# Exploring an antibody interface with prefoldin subunit 5

The target is prefoldin subunit 5 (PFD5) from Arabidopsis thaliana.

Target sequence: MASSSSRGEMEKMGIDQLKALKEQADLEVNLLQDSLNNIRTATVRLDAAAAALNDLSLRPQGKKMLVPLTASLYVPGTLDEADKVLVDIGTGYFIEKTMDDGKDYCQRKINLLKSNFDQLFEVAAKKKSVADEAGMVLQAKVKQLTAATTS

Starting antibody Fv, numbered sequentially along each chain: VH: EVQLVESGGGLVRPGRSLRLSCTVSGFTFGDYTMSWVRQAPGKGLEWISFIRSKAYGGTTEYAASVKGRFTISRDDSKNIAYLQMNSLKTEDTAVYYCARDEDYPIYWEDYFDLWGQGTTVTVSS VL: DIQMTQSPSSLSASVGDRVTITCRTSQGISSALAWYQQKPGKAPKLLIFDASTLESGVPSRFSGSGSGTVFTLTISSLQPEDFAAYYCQQFNSYPYTFGQGTRLEIK

Modelled complex:
């Protein structure tokens, strides 16, 4: 998109076309930023799950531990099945995995999310460049129009 | 009812073009990556192309066998995915399926949990 | 491209048999593997994703295992409706590739 919307192509557009182009590009950038935030949030959740799985793998079945009820309140409990866990897949949906499968799942998904973030970030940066360039051409055309009508 | 329905297949001569449509109902089409997968007569499955949701850039990828000749697109307001097939060759003869990528929107994992019935494209002189 | 090789290419079995189909990959794909069933004249149907997770509505006689480069689909007790073609598919990286298929026929 950005490579096909060069500065020269934009300078041929009318003011209304440039306004429409800039408005659409700005909306798309905002949508992409929301999606980037969703990816970042999911990555944080999977990092936390991976850390928890690491901790659990160091503890034998039946070992006493504190189980959170709230952020500030814990109760004593025991690990019921040391080799099985429910894994948050980044959207609040959970699936059952063995401990080792859960660790592998989390790492694979983290790597995937980091790669997807990088790709989407690049798409957003290109769309932002189109928006900025359209804004610059629009401003220049408005200046030309006002200069032609003054004095 | 959740459905994918392909249309637009037919018999065409080599070098010609054809446009396939995949009409979607029963789920929020705009949230999903959509793919085209084909199966030549008596052969296995070949992934052709995907298009990601607009919220994730609407980006596309193509198998090397069709890159430059086929174009995937989507119209989220009509719940339709398209495959524009140009410069068709006899080796493009296949049943073409549209498929929904079973993925949460952030993972972009392309295994296919919902398939259409397929539409047949025959490229013959 | 990641090459996917299924074995056997075909097999005959009887109702009630336990069968195993193997999918080998040309490079490691972690657990990013799906299995599909396809009956004649029909679209493929997803059975298993992430190597071992059953899709909703799939009978428990189907199971998947494996990681890395070797994966198996097992049907513990064949039913008449299980005679079909089976395909593995990797979703580790584009281009996504399928195995050549395994035809399971009634003996």
């Amino acid at each position: 998109m950005a490579s096909s919307s060069s500065r020269g192509e934009m300078e041929k557009m009318g003011i209304d076309q440039l306004k429409a182009l800039k408005e659409q590009a700005d909306l798309e950038v905002n949508l992409l930023q929301d999606s980037l935030n969703n990816i970042r949030t999911a990555t944080v959740r999977l990092d936390a799950a991976a850390a928890a799985l690491n901790d659990l793998s160091l503890r034998p079945q039946g070992k006493k531990m504190l189980v959170p009820l709230t952020a500030s309140l814990y109760v004593p409990g025991t690990l019921d099945e040391a080799d099985k866990v429910l894994v948050d897949i980044g959207t609040g949906y959970f699936i059952e995995k063995t401990m080792d499968d859960g660790k592998d799942y989390c790492q694979r998904k983290i790597n995937l999310l980091k790669s997807n973030f990088d790709q989407l970030f690049e798409v957003a940066a290109k769309k932002k460049s189109v928006a900025d360039e359209a804004g610059m051409v629009l401003q220049a055309k408005v200046k030309q129009l006002t200069a032609a009508t003054t004095s | 009812e959740v459905q994918l329905v392909e249309s637009g297949g037919g018999l065409v001569r080599p070098g010609r073009s054809l446009r396939l449509s995949c009409t979607v109902s029963g789920f929020t089409f705009g949230d999903y990556t959509m793919s085209w997968v084909r199966q030549a007569p008596g052969k296995g499955l070949e992934w052709i192309s995907f298009i990601r949701s607009k919220a994730y850039g609407g980006t596309t990828e193509y198998a090397a066998s069709v890159k430059g000749r086929f174009t995937i697109s989507r119209d989220d307001s009509k719940n339709i995915a398209y495959l524009q097939m140009n410069s068709l060759k006899t080796e493009d003869t296949a049943v073409y399926y549209c498929a929904r990528d079973e993925d949460y929107p952030i993972y972009w994992e392309d295994y296919f949990d919902l398939w259409g019935q397929g539409t047949t494209v025959t490229v013959s002189s | 491209d990641i090459q996917m090789t299924q074995s056997p290419s075909s097999l005959s079995a009887s109702v009630g048999d336990r069968v195993t189909i193997t999918c080998r990959t040309s490079q490691g794909i972690s657990s990013a593997l799906a299995w599909y069933q396809q009956k004649p004249g029909k679209a493929p149907k997803l059975l298993i994703f992430d190597a071992s997770t059953l899709e909703s509505g799939v009978p428990s006689r189907f199971s998947g295992s494996g990681s890395g480069t070797v994966f198996t689909l097992t049907i513990s007790s064949l039913q008449p409706e299980d005679f079909a073609a089976y395909y593995c598919q990797q979703f580790n990286s584009y281009p996504y590739t399928f195995g050549q298929g395994t035809r399971l026929e009634i003996k």

Every structure and outcome here is computed, and none comes from a measurement.

## The light-chain contacts

What does heavy-chain T33I + light-chain D50E do? T33 has no steady contact, while D50, in CDR-L2, forms a salt bridge with target R108.

Prediction: The pair is neutral, so the starting design remains the parent, the best design so far. The longer glutamate keeps the bridge and reaches target I95 and Y105. Losses elsewhere, including light-chain S31's hydrogen bond to target R108, may offset this.

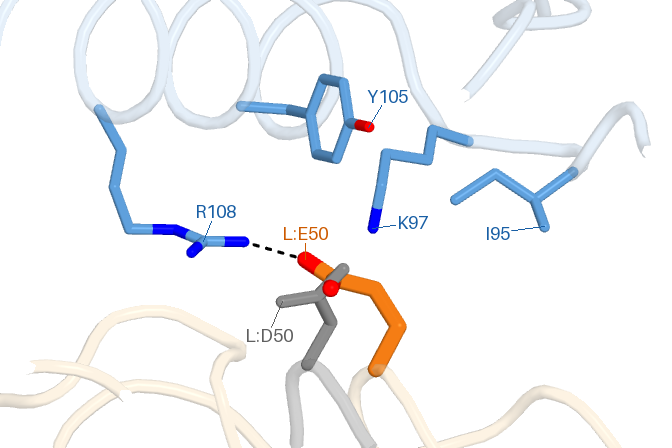
Light-chain D50E beside target I95, K97, Y105 and R108, with the old side chain gray, the new one orange and target residues blue. Here and below, any dashes link polar atoms that lie close in one sampled model; the text follows the consensus of the predictions, so the two can differ.

Does light-chain N92D matter, at a CDR-L3 position with no lasting contact?

Prediction: Binding is expected to stay about the same, and the parent stands. The aspartate finds no partner either, which probably leaves its charge unused.

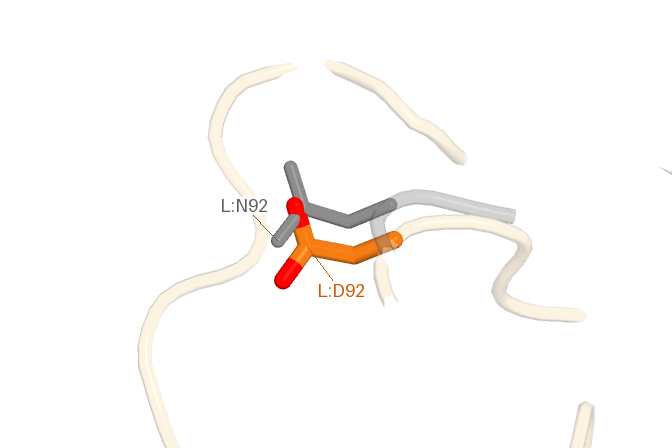
Light-chain N92D, with no target residue near enough to draw.

## The heavy-chain loops and the target helices

What follows from heavy-chain G57Y + Y104M with light-chain A32Y? G57 grazes target L32, L120 and V123, Y104 rests on target I89 and T91, and A32 lies against target R108.

Prediction: The variant is expected to be a far weaker binder and is dropped. It cannot be placed reliably on the target. Tyrosines replacing tiny residues may crowd the interface, but no single mutation can be blamed.

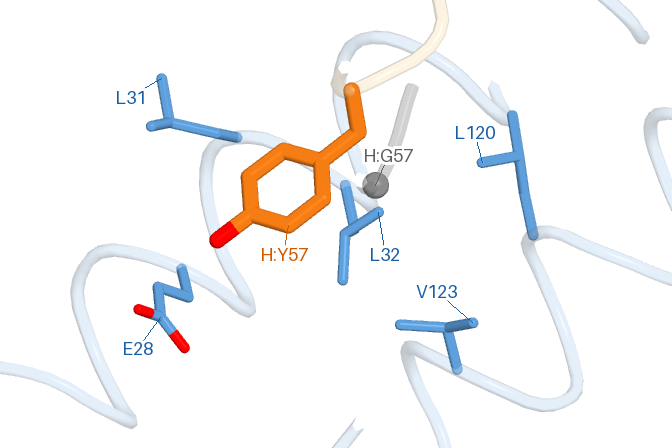
Heavy-chain G57Y with target E28, L31, L32, L120 and V123.

How about heavy-chain G57E + W108H + E109W? G57 skims that same hydrophobic patch. In CDR-H3, W108 contacts target N116 and Q119, while E109 forms salt bridges with target R108 and K109 and touches L112.

Prediction: Modelled binding is much weaker, so the parent stays. Again no dependable pose emerges. Removing the acid from a basic patch, shrinking the tryptophan and putting charge near hydrophobic residues are all plausible causes.

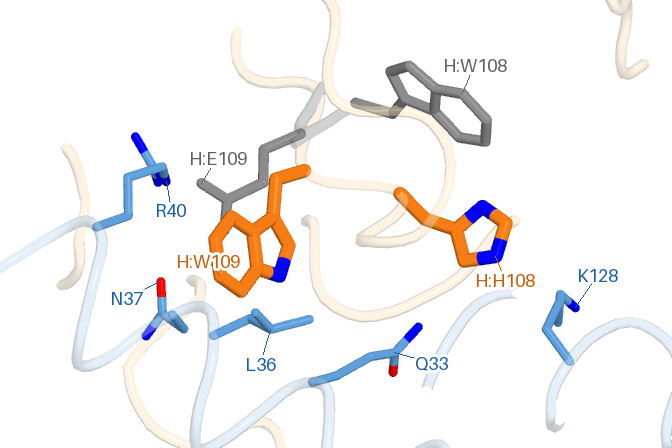
Heavy-chain E109W + W108H with target Q33, L36, N37, R40 and K128, the parent overlaid on the variant's pose.

## CDR-L2 and its neighbours

What happens with light-chain S31N + D50E + S56Y? S31 hydrogen-bonds to target R108, D50 pairs with the same arginine, and S56 has no regular partner.

Prediction: The set is deleterious and is discarded. Light-chain N31 keeps the hydrogen bond and E50 bridges both target R108 and K109, while heavy-chain I106 loses target N38. These contacts do not readily explain the decline.

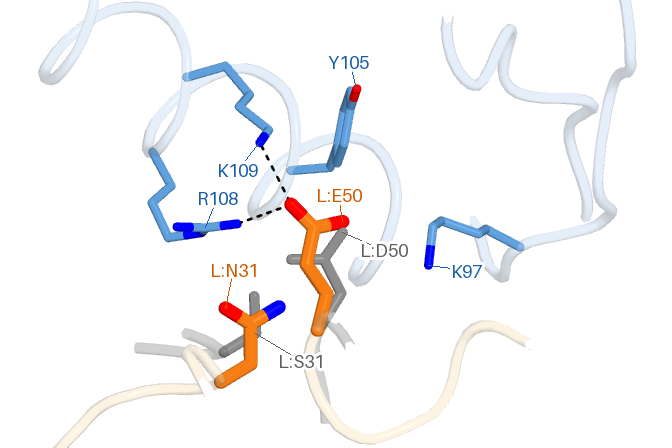
Light-chain D50E + S31N with target K97, Y105, R108 and K109.

And heavy-chain Y104W with light-chain D50E + T53I? Y104 touches target I89 and T91, D50 bridges target R108, and T53 lacks a stable contact.

Prediction: This is expected to be a stronger binder, and it becomes the parent. Heavy-chain W104 lies on target G90 and T91. Light-chain E50 bridges target R108 and K109 and meets Y105, while light-chain I53 reaches target I95. Since D50E brings no gain in its earlier combinations, the added hydrophobic contact may matter, though nothing isolates it.

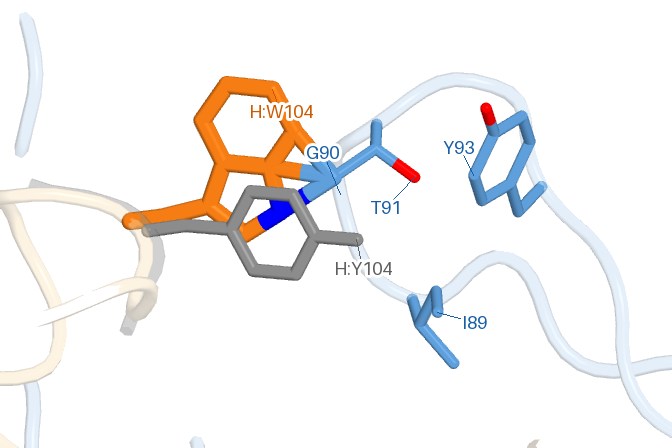
Heavy-chain Y104W with target I89, G90, T91 and Y93.

## Around CDR-H3

How does heavy-chain T33W + W104Y + P105D fare? Of these, only W104 steadily touches the target, at G90 and T91.

Prediction: Computed binding hardly changes, and the parent is retained. None of the new residues holds a contact, while light-chain S30 gains a hydrogen bond to target R108. The tryptophan's contacts at position 104 appear dispensable or easily compensated.

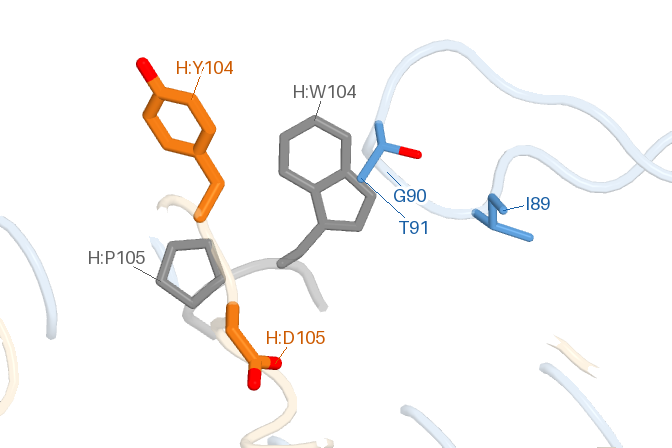
Heavy-chain W104Y + P105D with target I89, G90 and T91.

What if heavy-chain W104Y + I106L + Y107F is tried? W104 meets target G90 and T91, I106 meets target I39 and L113, and Y107 meets target K109 and L113. The last two also make backbone hydrogen bonds to target N116.

Prediction: The combination is neutral and is not kept. Heavy-chain Y104 has no firm contact, L106 sits against target N38 and I39, and F107 preserves the tyrosine's contacts. Both backbone bonds survive, suggesting that similar hydrophobic shapes suffice and the hydroxyl at 107 adds little.

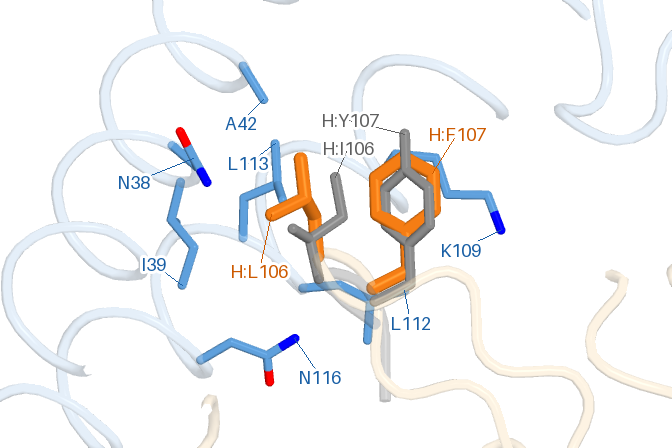
Heavy-chain Y107F + I106L with target N38, I39, K109, L113 and N116.

Where does heavy-chain T59I + E102R + W104Y + P105D lead? T59, in CDR-H2, brushes target V123, W104 rests on target G90 and T91, and the others have no steady partners.

Prediction: Modelled binding is slightly stronger, making this the parent. Heavy-chain I59 settles against target Q119 and V123, R102 only grazes target Y93, and Y104 and D105 hold no contacts. Isoleucine plausibly suits the nonpolar valine better than threonine does, although its contribution is not separated from the rest.

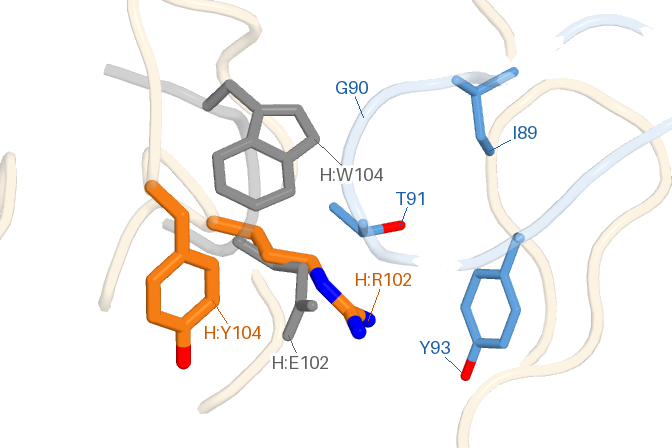
Heavy-chain W104Y + E102R with target I89, G90, T91 and Y93.

## Contacts across both chains

What comes of heavy-chain Y104E with light-chain I53F + S56T? Only I53 is engaged, against target I89, Y93 and I95.

Prediction: The effect is neutral, leaving the parent in place. The phenylalanine retains target I89 and I95, and the other new residues stay unengaged. This patch seems to accept either an aliphatic or an aromatic side chain.

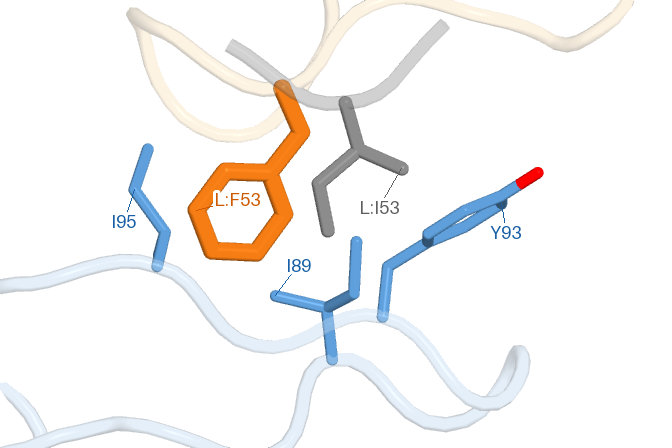
Light-chain I53F with target I89, Y93 and I95.

What about heavy-chain Y56V + I106L + W108Y with light-chain E50I? Y56 contacts target S35; I106 contacts target N38, I39, L113 and N116; W108 contacts target N116 and Q119; and E50 bridges target R108.

Prediction: The set is strongly deleterious and is rejected. Heavy-chain V56 scarcely reaches the target, L106 loses target L113, and Y108 loses target Q119. Light-chain I50 trades the salt bridge for contact with target I89. Because I106L is tolerated earlier, the missing acid and the smaller side chains at heavy-chain 56 and 108 are likelier causes.

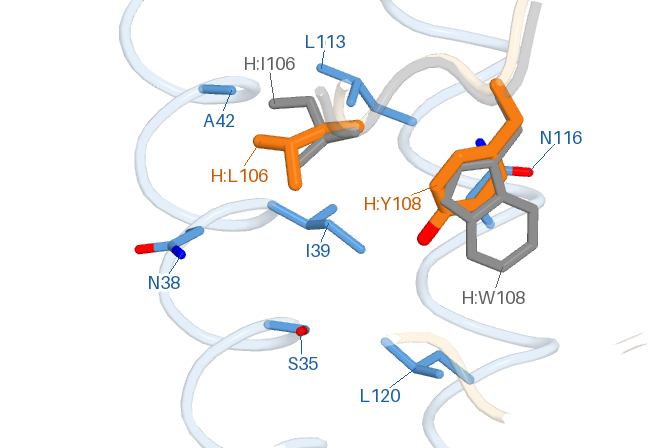
Heavy-chain I106L + W108Y with target N38, I39, L113, N116 and L120.

How does heavy-chain F50Y + G58Y + D103G + Y104E with light-chain N92L compare? These heavy-chain residues make no consistent contact, and N92 just brushes target R108 and L112.

Prediction: Expected binding is stronger, and this variant becomes the parent. The leucine leans on target R108, perhaps using the arginine's nonpolar stem in a way the earlier aspartate cannot. Heavy-chain I59 gains target L120, and light-chain E50 regains target Y105. The mutated heavy-chain positions remain unengaged but could help by reshaping their loops.

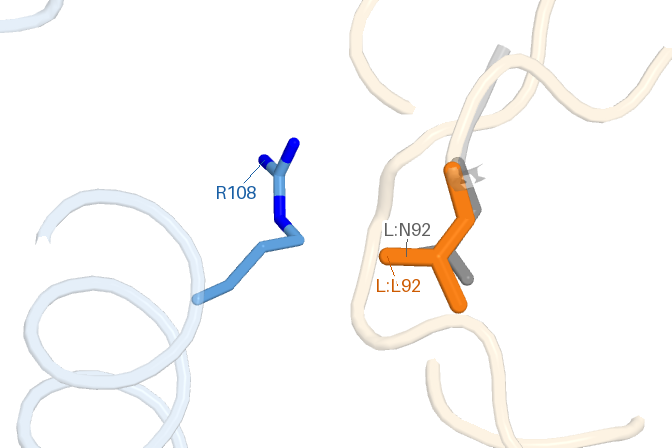
Light-chain N92L with target R108.

What is the effect of heavy-chain Y107D + light-chain S30K? Y107 lies against target L46, K109 and L113, with a backbone hydrogen bond to N116. S30 hydrogen-bonds to target D104 and R108.

Prediction: A weaker binder is expected, so the parent stays. The aspartate forms a salt bridge with target K109 but gives up the tyrosine's other contacts, and neighbouring heavy-chain I106 loses target L113 and N116. The lysine touches serine's former partners without hydrogen bonds. A new charge pair apparently cannot repay these losses.

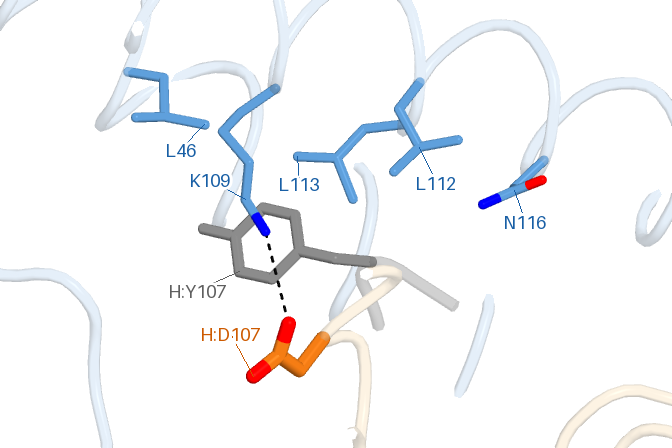
Heavy-chain Y107D with target L46, K109, L112, L113 and N116.

## Around the rim

What does heavy-chain Y50F + E104P bring? Neither old residue has a steady partner on the target.

Prediction: The pair is neutral and is not carried forward. Both positions remain out of steady contact, which probably explains their tolerance, although heavy-chain Y56 picks up target L120.

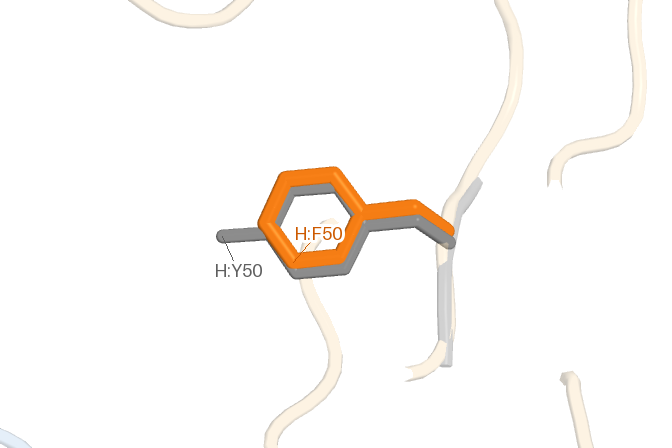
Heavy-chain Y50F, with no target residue within drawing range.

And light-chain S31D + S52F? S31 lightly touches target K97, Y105 and R108, while S52 skims target I95.

Prediction: Computed binding is about equal, and the parent is kept. The aspartate bridges target K97 and R108, and the phenylalanine covers target I95 and K97. However, light-chain S30 loses its hydrogen bonds to target D104 and R108, possibly cancelling the gains.

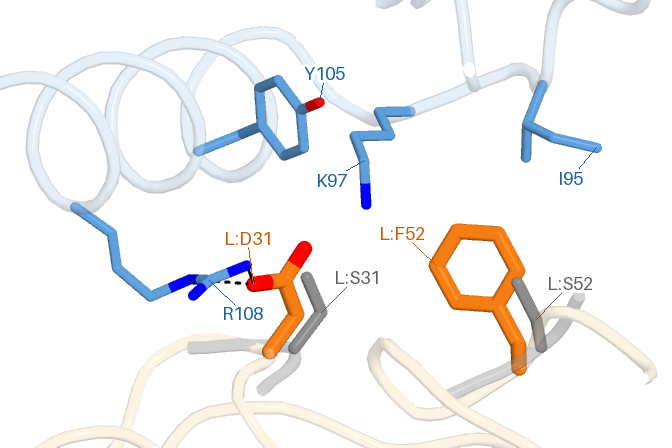
Light-chain S31D + S52F with target I95, K97, Y105 and R108.

## The whole interface

The best design carries heavy-chain F50Y + G58Y + T59I + E102R + D103G + Y104E + P105D and light-chain D50E + T53I + N92L. Its predicted binding is far stronger than the starting design's, with moderate confidence in the modelled interface.

Final sequence: VH: EVQLVESGGGLVRPGRSLRLSCTVSGFTFGDYTMSWVRQAPGKGLEWISYIRSKAYGYITEYAASVKGRFTISRDDSKNIAYLQMNSLKTEDTAVYYCARDRGEDIYWEDYFDLWGQGTTVTVSS VL: DIQMTQSPSSLSASVGDRVTITCRTSQGISSALAWYQQKPGKAPKLLIFEASILESGVPSRFSGSGSGTVFTLTISSLQPEDFAAYYCQQFLSYPYTFGQGTRLEIK

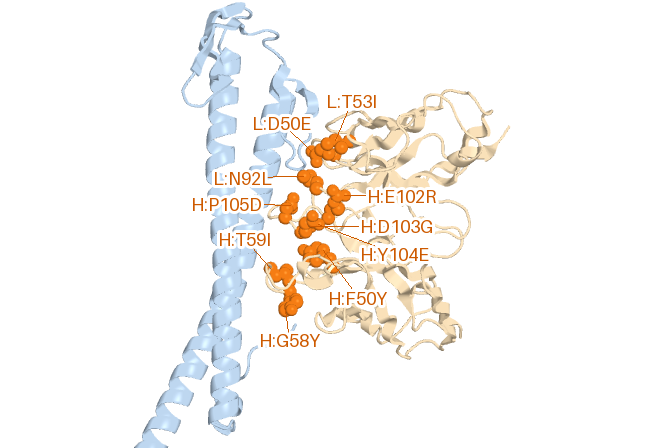
The final complex, with the target pale blue, the binder pale orange and side chains that differ from the start as orange spheres.

The predictions favor a hydrophobic CDR-H3 core. Heavy-chain 106 takes isoleucine or leucine against target I39, and 107 takes tyrosine or phenylalanine against target K109 and L113, both with backbone bonds to target N116. Heavy-chain W108 beside target Q119, and A55 and Y56 beside target S35, appear worth preserving.

They also favor acids at heavy-chain 109 and light-chain 50, facing the basic patch of target R108 and K109. Around these, hydrophobic residues accompany the predicted gains, though always alongside other mutations: light-chain I53 on target I89 and I95, light-chain L92 on target R108, and heavy-chain I59 on target L120 and V123.

They disfavor combinations that remove those acids, put charge at heavy-chain 107, shrink heavy-chain Y56 or W108, or enlarge heavy-chain G57 or light-chain A32. An extra salt bridge is no guarantee of stronger predicted binding, especially when existing contacts are lost with it.